User: The target is the putative damage-inducible protein DinB from Dinghuibacter, or possibly one domain of it: MKQHFLRLFDYDHVANGLIVTALRDAPPTGNDRPQVLMAHLLASSYSWLLRCQGKSSLSVDLWPKPHWGEMESLKESNAQGWKAYLESTTDFEEKLTYQNQSGKTYTNVVGDLLAHVINHGTHHRAQIGQLLKEGGLAHLPVTDYIAYLRLKGL
The starting design is an 87-residue minibinder: SSDDIDLRLLRSLEPEFRMEYAFSLARRALREAEALIKRGYGDEEDARELDRLMREVREAETLEDLIRVFRRAARIVRRLERRARGQ
What is the site like?

Advisor: It includes a target loop from L58 to K65, helical residues such as R33, V36 and H124, and another loop bearing Q101. The starting design has no reliably modelled position on the target. All structures and binding effects here are computed, not measured.

User: In what direction, if any, would S12Y in the binder move binding?

Advisor: Downward, by prediction. With either serine or tyrosine at this helix 1 position, the binder's placement is uncertain, so contacts cannot explain the drop. The starting design remains the parent sequence.

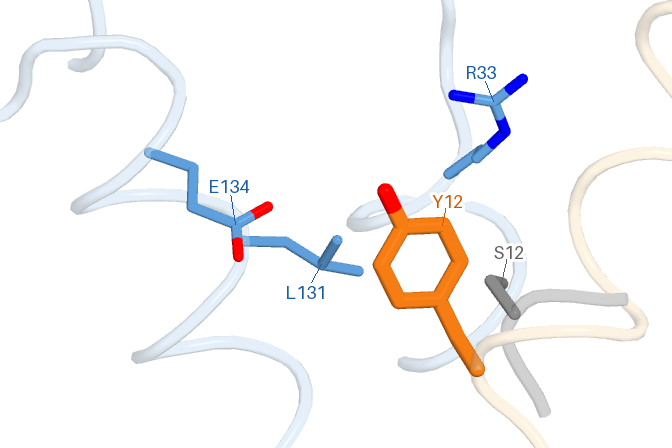
S12Y, with the old binder laid onto the new pose, showing the old side chain in gray, the new one in orange and target R33, L131 and E134 in blue. In every panel, a dashed line is a polar contact in that particular model; the description keeps to bonds found in a majority of the models.

User: Would the binder bind better or worse after D3E/R58L?

Advisor: Better, as computed. The binder now adopts a defined pose, although neither its E3 in helix 1 nor its L58 in helix 3 steadily touches the target. Their contacts leave the gain unexplained, and neither substitution can be credited alone. This mutant becomes the parent sequence.

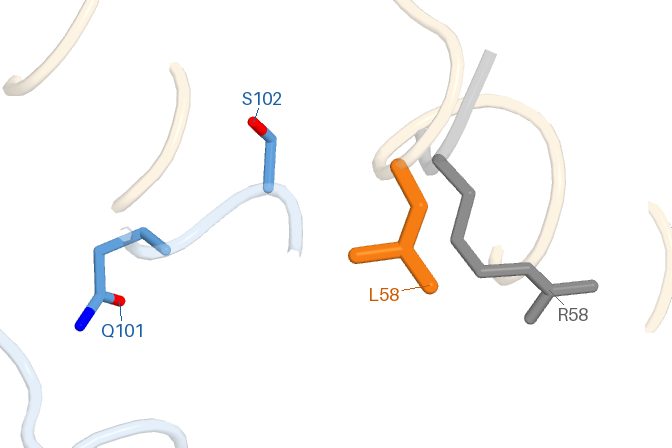
Binder substitution R58L, with target Q101 and S102.

User: Which binds more tightly, the P15E/F17Y mutant or the parent sequence?

Advisor: Neither; they look equivalent in prediction. In helix 2, position 15 makes no lasting contact either way. Y17 lies against target W63 and H124 as F17 does, and trades packing on target H123 for a hydrogen bond to it. The pair is not kept.

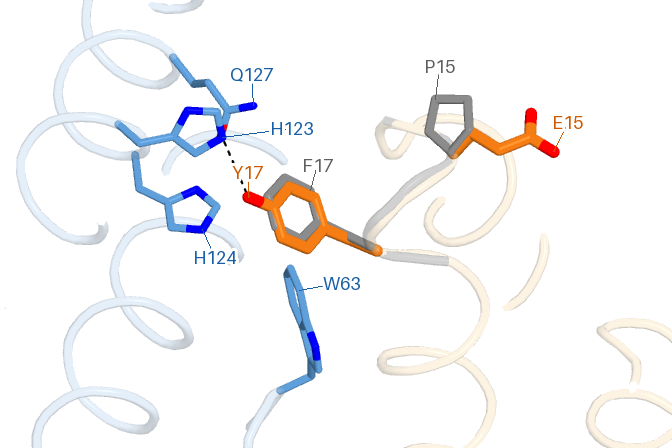
P15E/F17Y, with target W63, H123, H124 and Q127.

User: Which way, if any, would R27Q move binding?

Advisor: Downward, in the model. R27, in helix 2, hydrogen-bonds to target Q101 and the backbone of target L58 and S59. With glutamine the pose becomes uncertain, perhaps because a shorter, neutral side chain cannot span those partners. R27 stays.

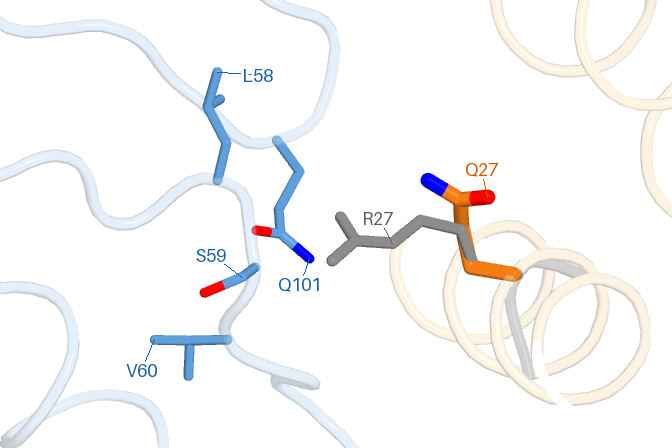
R27Q, with target L58, S59, V60 and Q101.

User: Would binding be better or worse after E20I/F23Y?

Advisor: Far worse, by prediction. In helix 2, E20 rests against target L62 and W63 and hydrogen-bonds to W63, while F23 leans on target Q101. The mutant has no dependable pose and is dropped. Isoleucine's side chain cannot hydrogen-bond, which may matter, but the tyrosine could also contribute.

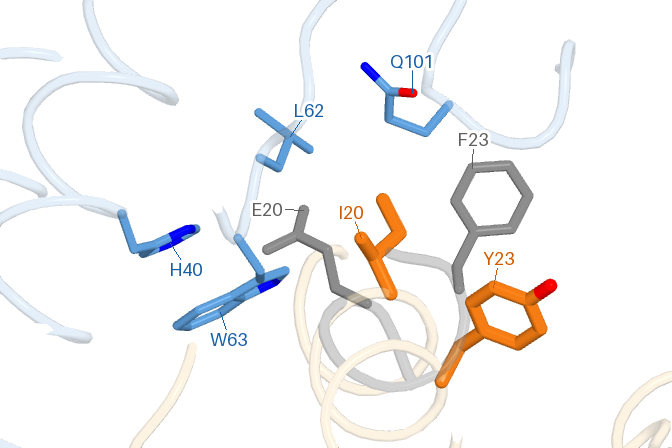
E20I/F23Y, with target H40, L62, W63 and Q101.

User: Compare L30I with the parent sequence: which binds more tightly?

Advisor: The L30I mutant is predicted to, and it becomes the parent sequence. Neither side chain at this helix 2 position steadily meets the target. Elsewhere, binder L9 loses contact with target V36, and binder R27 loses its hydrogen bond to target Q101, so the contacts do not explain the gain.

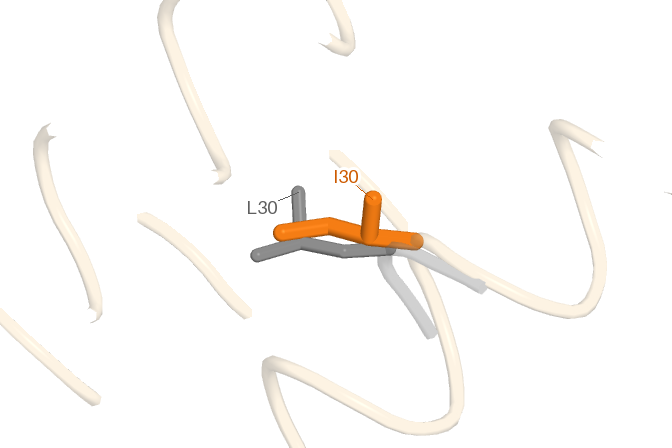
L30I, with no target residue near enough to draw.

User: In what direction, if any, would S12E move binding?

Advisor: No direction; predicted binding stays about level. Both residues hydrogen-bond to target R33 through the helix 1 backbone, an interaction that needs no particular side-chain group. S12 is retained.

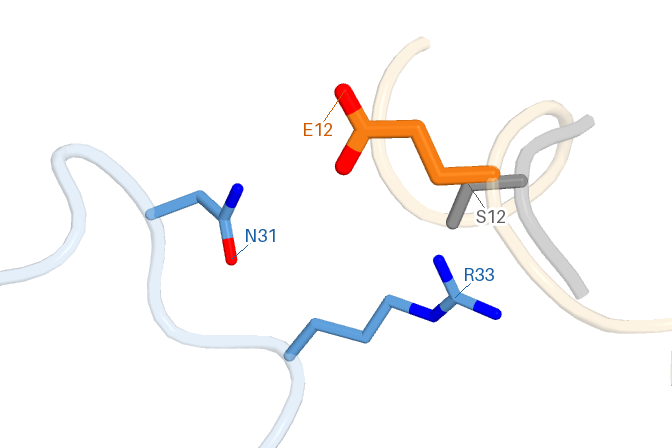
S12E, with target N31 and R33.

User: Would the binder do better or worse with R28K?

Advisor: Worse, as modelled. R28, in helix 2, forms a salt bridge with target D61, hydrogen-bonds to the target W63 backbone and lies against target K65 despite their like charges. Lysine keeps the first two interactions and packs against D61, but leaves K65, while binder S24 loses its bond to the W63 backbone. Charge alone seems insufficient, and R28 stays.

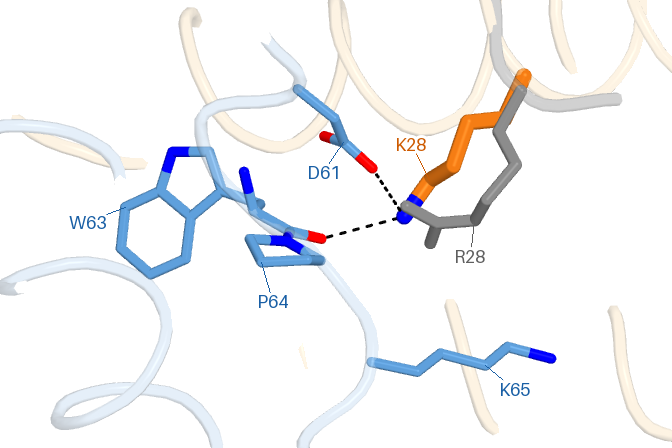
R28K, with target D61, W63, P64 and K65.

User: With I30 now in place, which binds more tightly, an R27Q mutant or the parent sequence?

Advisor: The parent sequence, by a wide predicted margin, so it stands. Its R27 now hydrogen-bonds to the backbone of target L58 and V60. Glutamine again leaves the binder without a clear placement, suggesting that these bonds help anchor helix 2.

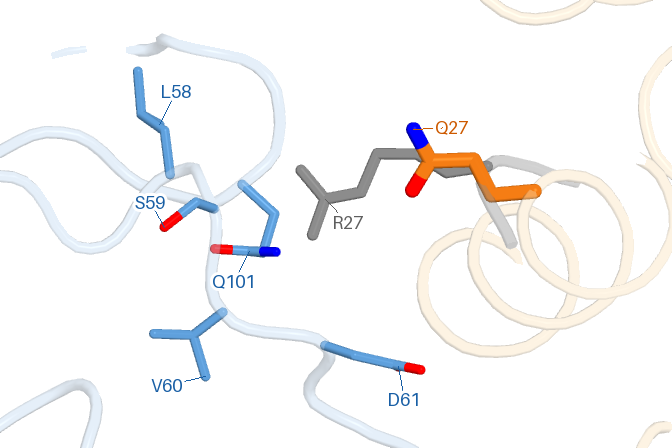
R27Q, with target L58, S59, V60, D61 and Q101.

User: Which way, if any, would R31Q shift binding?

Advisor: It is expected to stay roughly put. Binder R31, in helix 2, hydrogen-bonds to the backbone of target S59, whereas glutamine has no persistent contact. That bond appears dispensable, but the substitution is not carried forward.

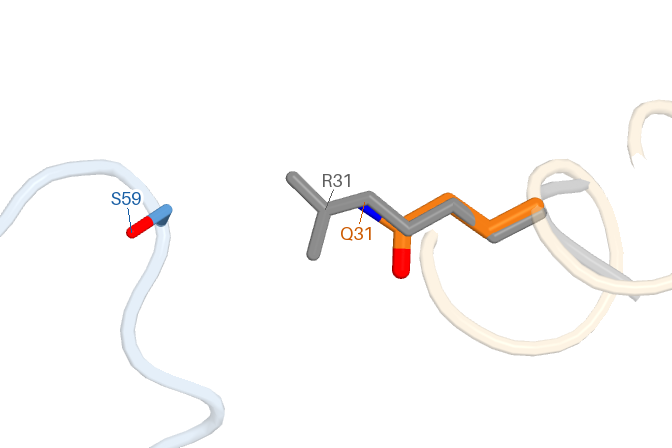
R31Q, with target S59.

User: Would binding be better or worse after Y21L/R27W?

Advisor: Far worse, as computed. In the parent sequence, helix 2 sets Y21 against target W63 and bonds R27 to the backbone of target L58 and V60. The mutant cannot be placed reliably and is discarded. Losing the aromatic ring at 21, arginine's multiple hydrogen-bond donors at 27, or both could be responsible.

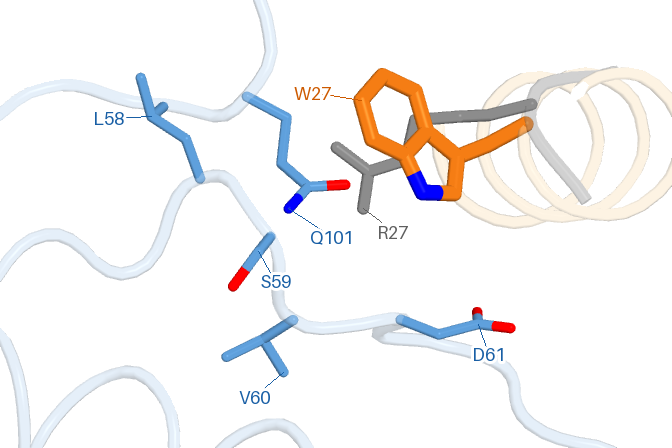
R27W, with the mutant laid onto the earlier design's pose, beside target L58, S59, V60, D61 and Q101.

User: Between F17W/E20Y and the parent sequence, which binds more tightly?

Advisor: The parent sequence is predicted to, by far, and is kept. Its F17 touches target W63 and H124, and its E20 meets target L62 and hydrogen-bonds to W63. No convincing pose emerges for the mutant. Two bulkier side chains on helix 2 may crowd W63, though their effects cannot be separated.

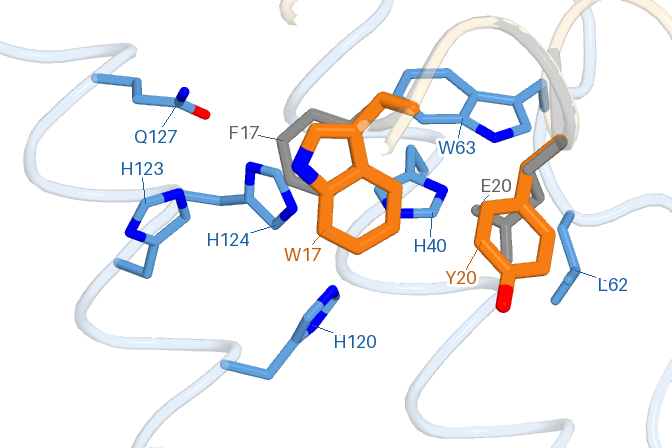
F17W/E20Y, with the mutant laid onto the earlier design's pose, beside target H40, L62, W63, H120, H123, H124 and Q127.

User: In what direction, if any, would L9Y move binding?

Advisor: Sharply downward, in the prediction. L9, in helix 1, sits against target R33, and with tyrosine the pose is no longer well defined. A broad, rigid ring may fit poorly against this target helix. The parent sequence is unchanged.

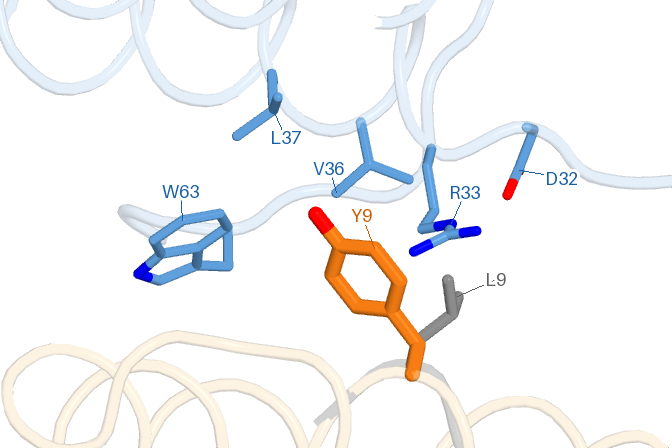
L9Y, with target D32, R33, V36, L37 and W63.

User: Would the binder bind better or worse after R27Q/D65E?

Advisor: Worse, according to the model. Q27 makes no stable contact in place of arginine's bonds to the backbone of target L58 and V60. Binder position 65, in helix 4, has no regular target partner with either acid. The decline is consistent with R27Q alone, and the pair is set aside.

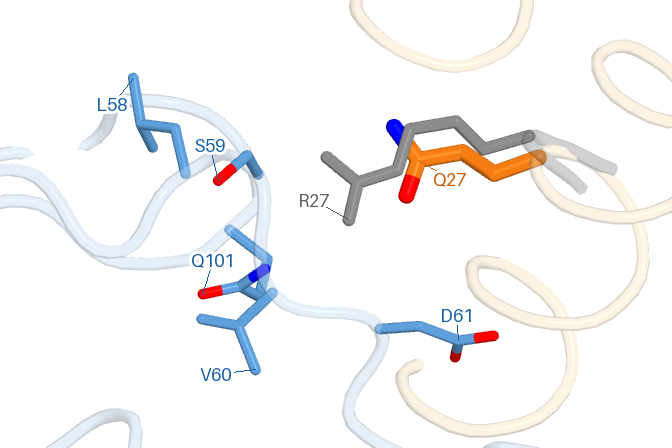
R27Q, with target L58, S59, V60, D61 and Q101.

User: Compare R27A with the parent sequence: which holds the target more tightly?

Advisor: The parent sequence, by a large computed margin. Alanine's methyl group cannot replace the hydrogen bonds to target L58 and V60, and the placement becomes unreliable. R27 stays, its reach and donor groups apparently both useful.

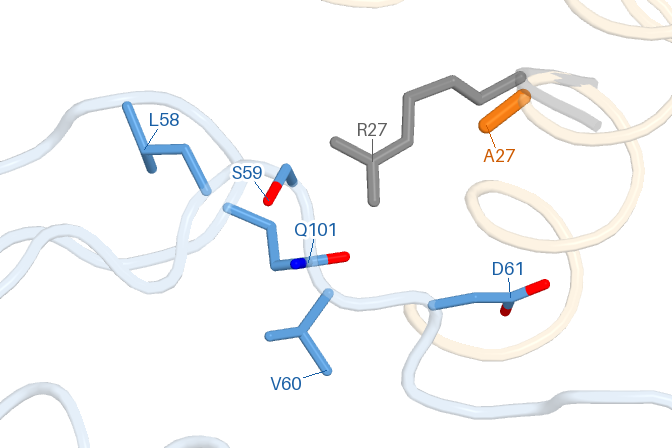
R27A, with the mutant laid onto the earlier design's pose, beside target L58, S59, V60, D61 and Q101.

User: Which way, if any, would L9M move binding?

Advisor: Upward, by prediction. Where leucine touches target R33, methionine also reaches target D32 and V36. Its flexible, unbranched chain probably follows this surface more closely than leucine or tyrosine can. This mutant becomes the parent sequence.

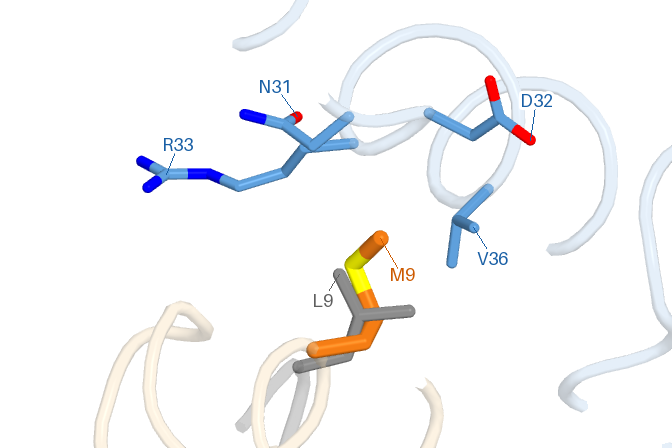
L9M, with target N31, D32, R33 and V36.

User: Would binding be better or worse after D6E/R28Q?

Advisor: Far worse, as modelled. Binder position 6, in helix 1, keeps its salt bridge to target K65. Q28 touches target D61 and hydrogen-bonds to it, to K65 and to the W63 backbone, but the salt bridge to D61 and the packing against K65 are gone. Those losses are a plausible cause, although D6E cannot be excluded. Neither substitution is kept.

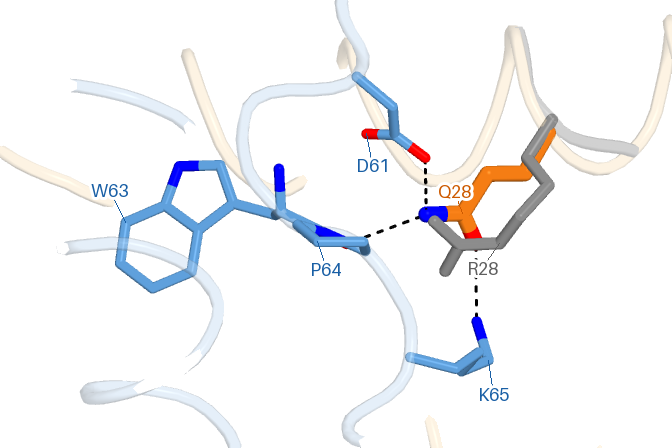
R28Q, with target D61, W63, P64 and K65.

User: Which binds more tightly, the F17D mutant or the parent sequence?

Advisor: The F17D mutant, in the prediction, and it becomes the parent sequence. Aspartate still touches target W63 from helix 2 but gives up phenylalanine's contact with target H124, and binder E14 loses a hydrogen bond to target Q127. A small acid may suit the nearby target histidines, but the contacts themselves do not account for the gain.

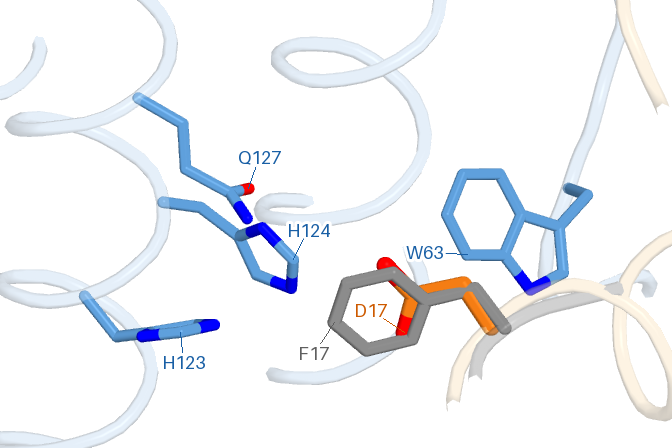
F17D, with target W63, H123, H124 and Q127.

User: Which design is best overall?

Advisor: The one carrying D3E/L9M/F17D/L30I/R58L: SSEDIDLRMLRSLEPEDRMEYAFSLARRAIREAEALIKRGYGDEEDARELDRLMREVLEAETLEDLIRVFRRAARIVRRLERRARGQ
It is predicted to bind far better than the starting design, and its interface is modelled with confidence.

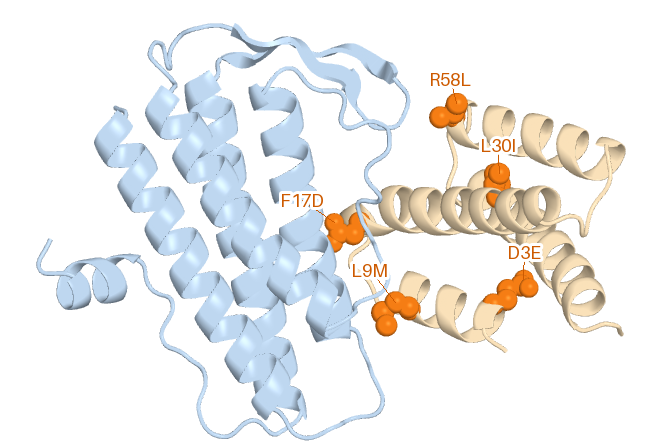
The whole final complex, with the target in pale blue, the binder in pale orange and side chains that differ from the start as orange spheres.

User: What does this target want from a binder?

Advisor: The predictions favor surrounding target W63, here with binder L13, D17, E20, Y21 and S24, while securing its loop with polar contacts. E20 hydrogen-bonds to W63, and S24 to target D61 and the W63 backbone. Arginine is preferred at binder position 27, where it reaches the loop backbone, and at 28, where it pairs with D61 and even lysine falls short.

On the flanks, binder F23 rests on target Q101, and the binder S12 backbone bonds to target R33. Flexible methionine is favored at binder position 9, against target D32, R33 and V36, and aspartate is favored over phenylalanine at 17. Binder I30 and the E3/L58 pair also help without steady target contact, so positions outside the interface deserve attention.

The predictions argue against replacing binder R27 or R28 and against tyrosine at 9. They also favor keeping E20, Y21 and F23, with the caution that those residues change only in double mutants.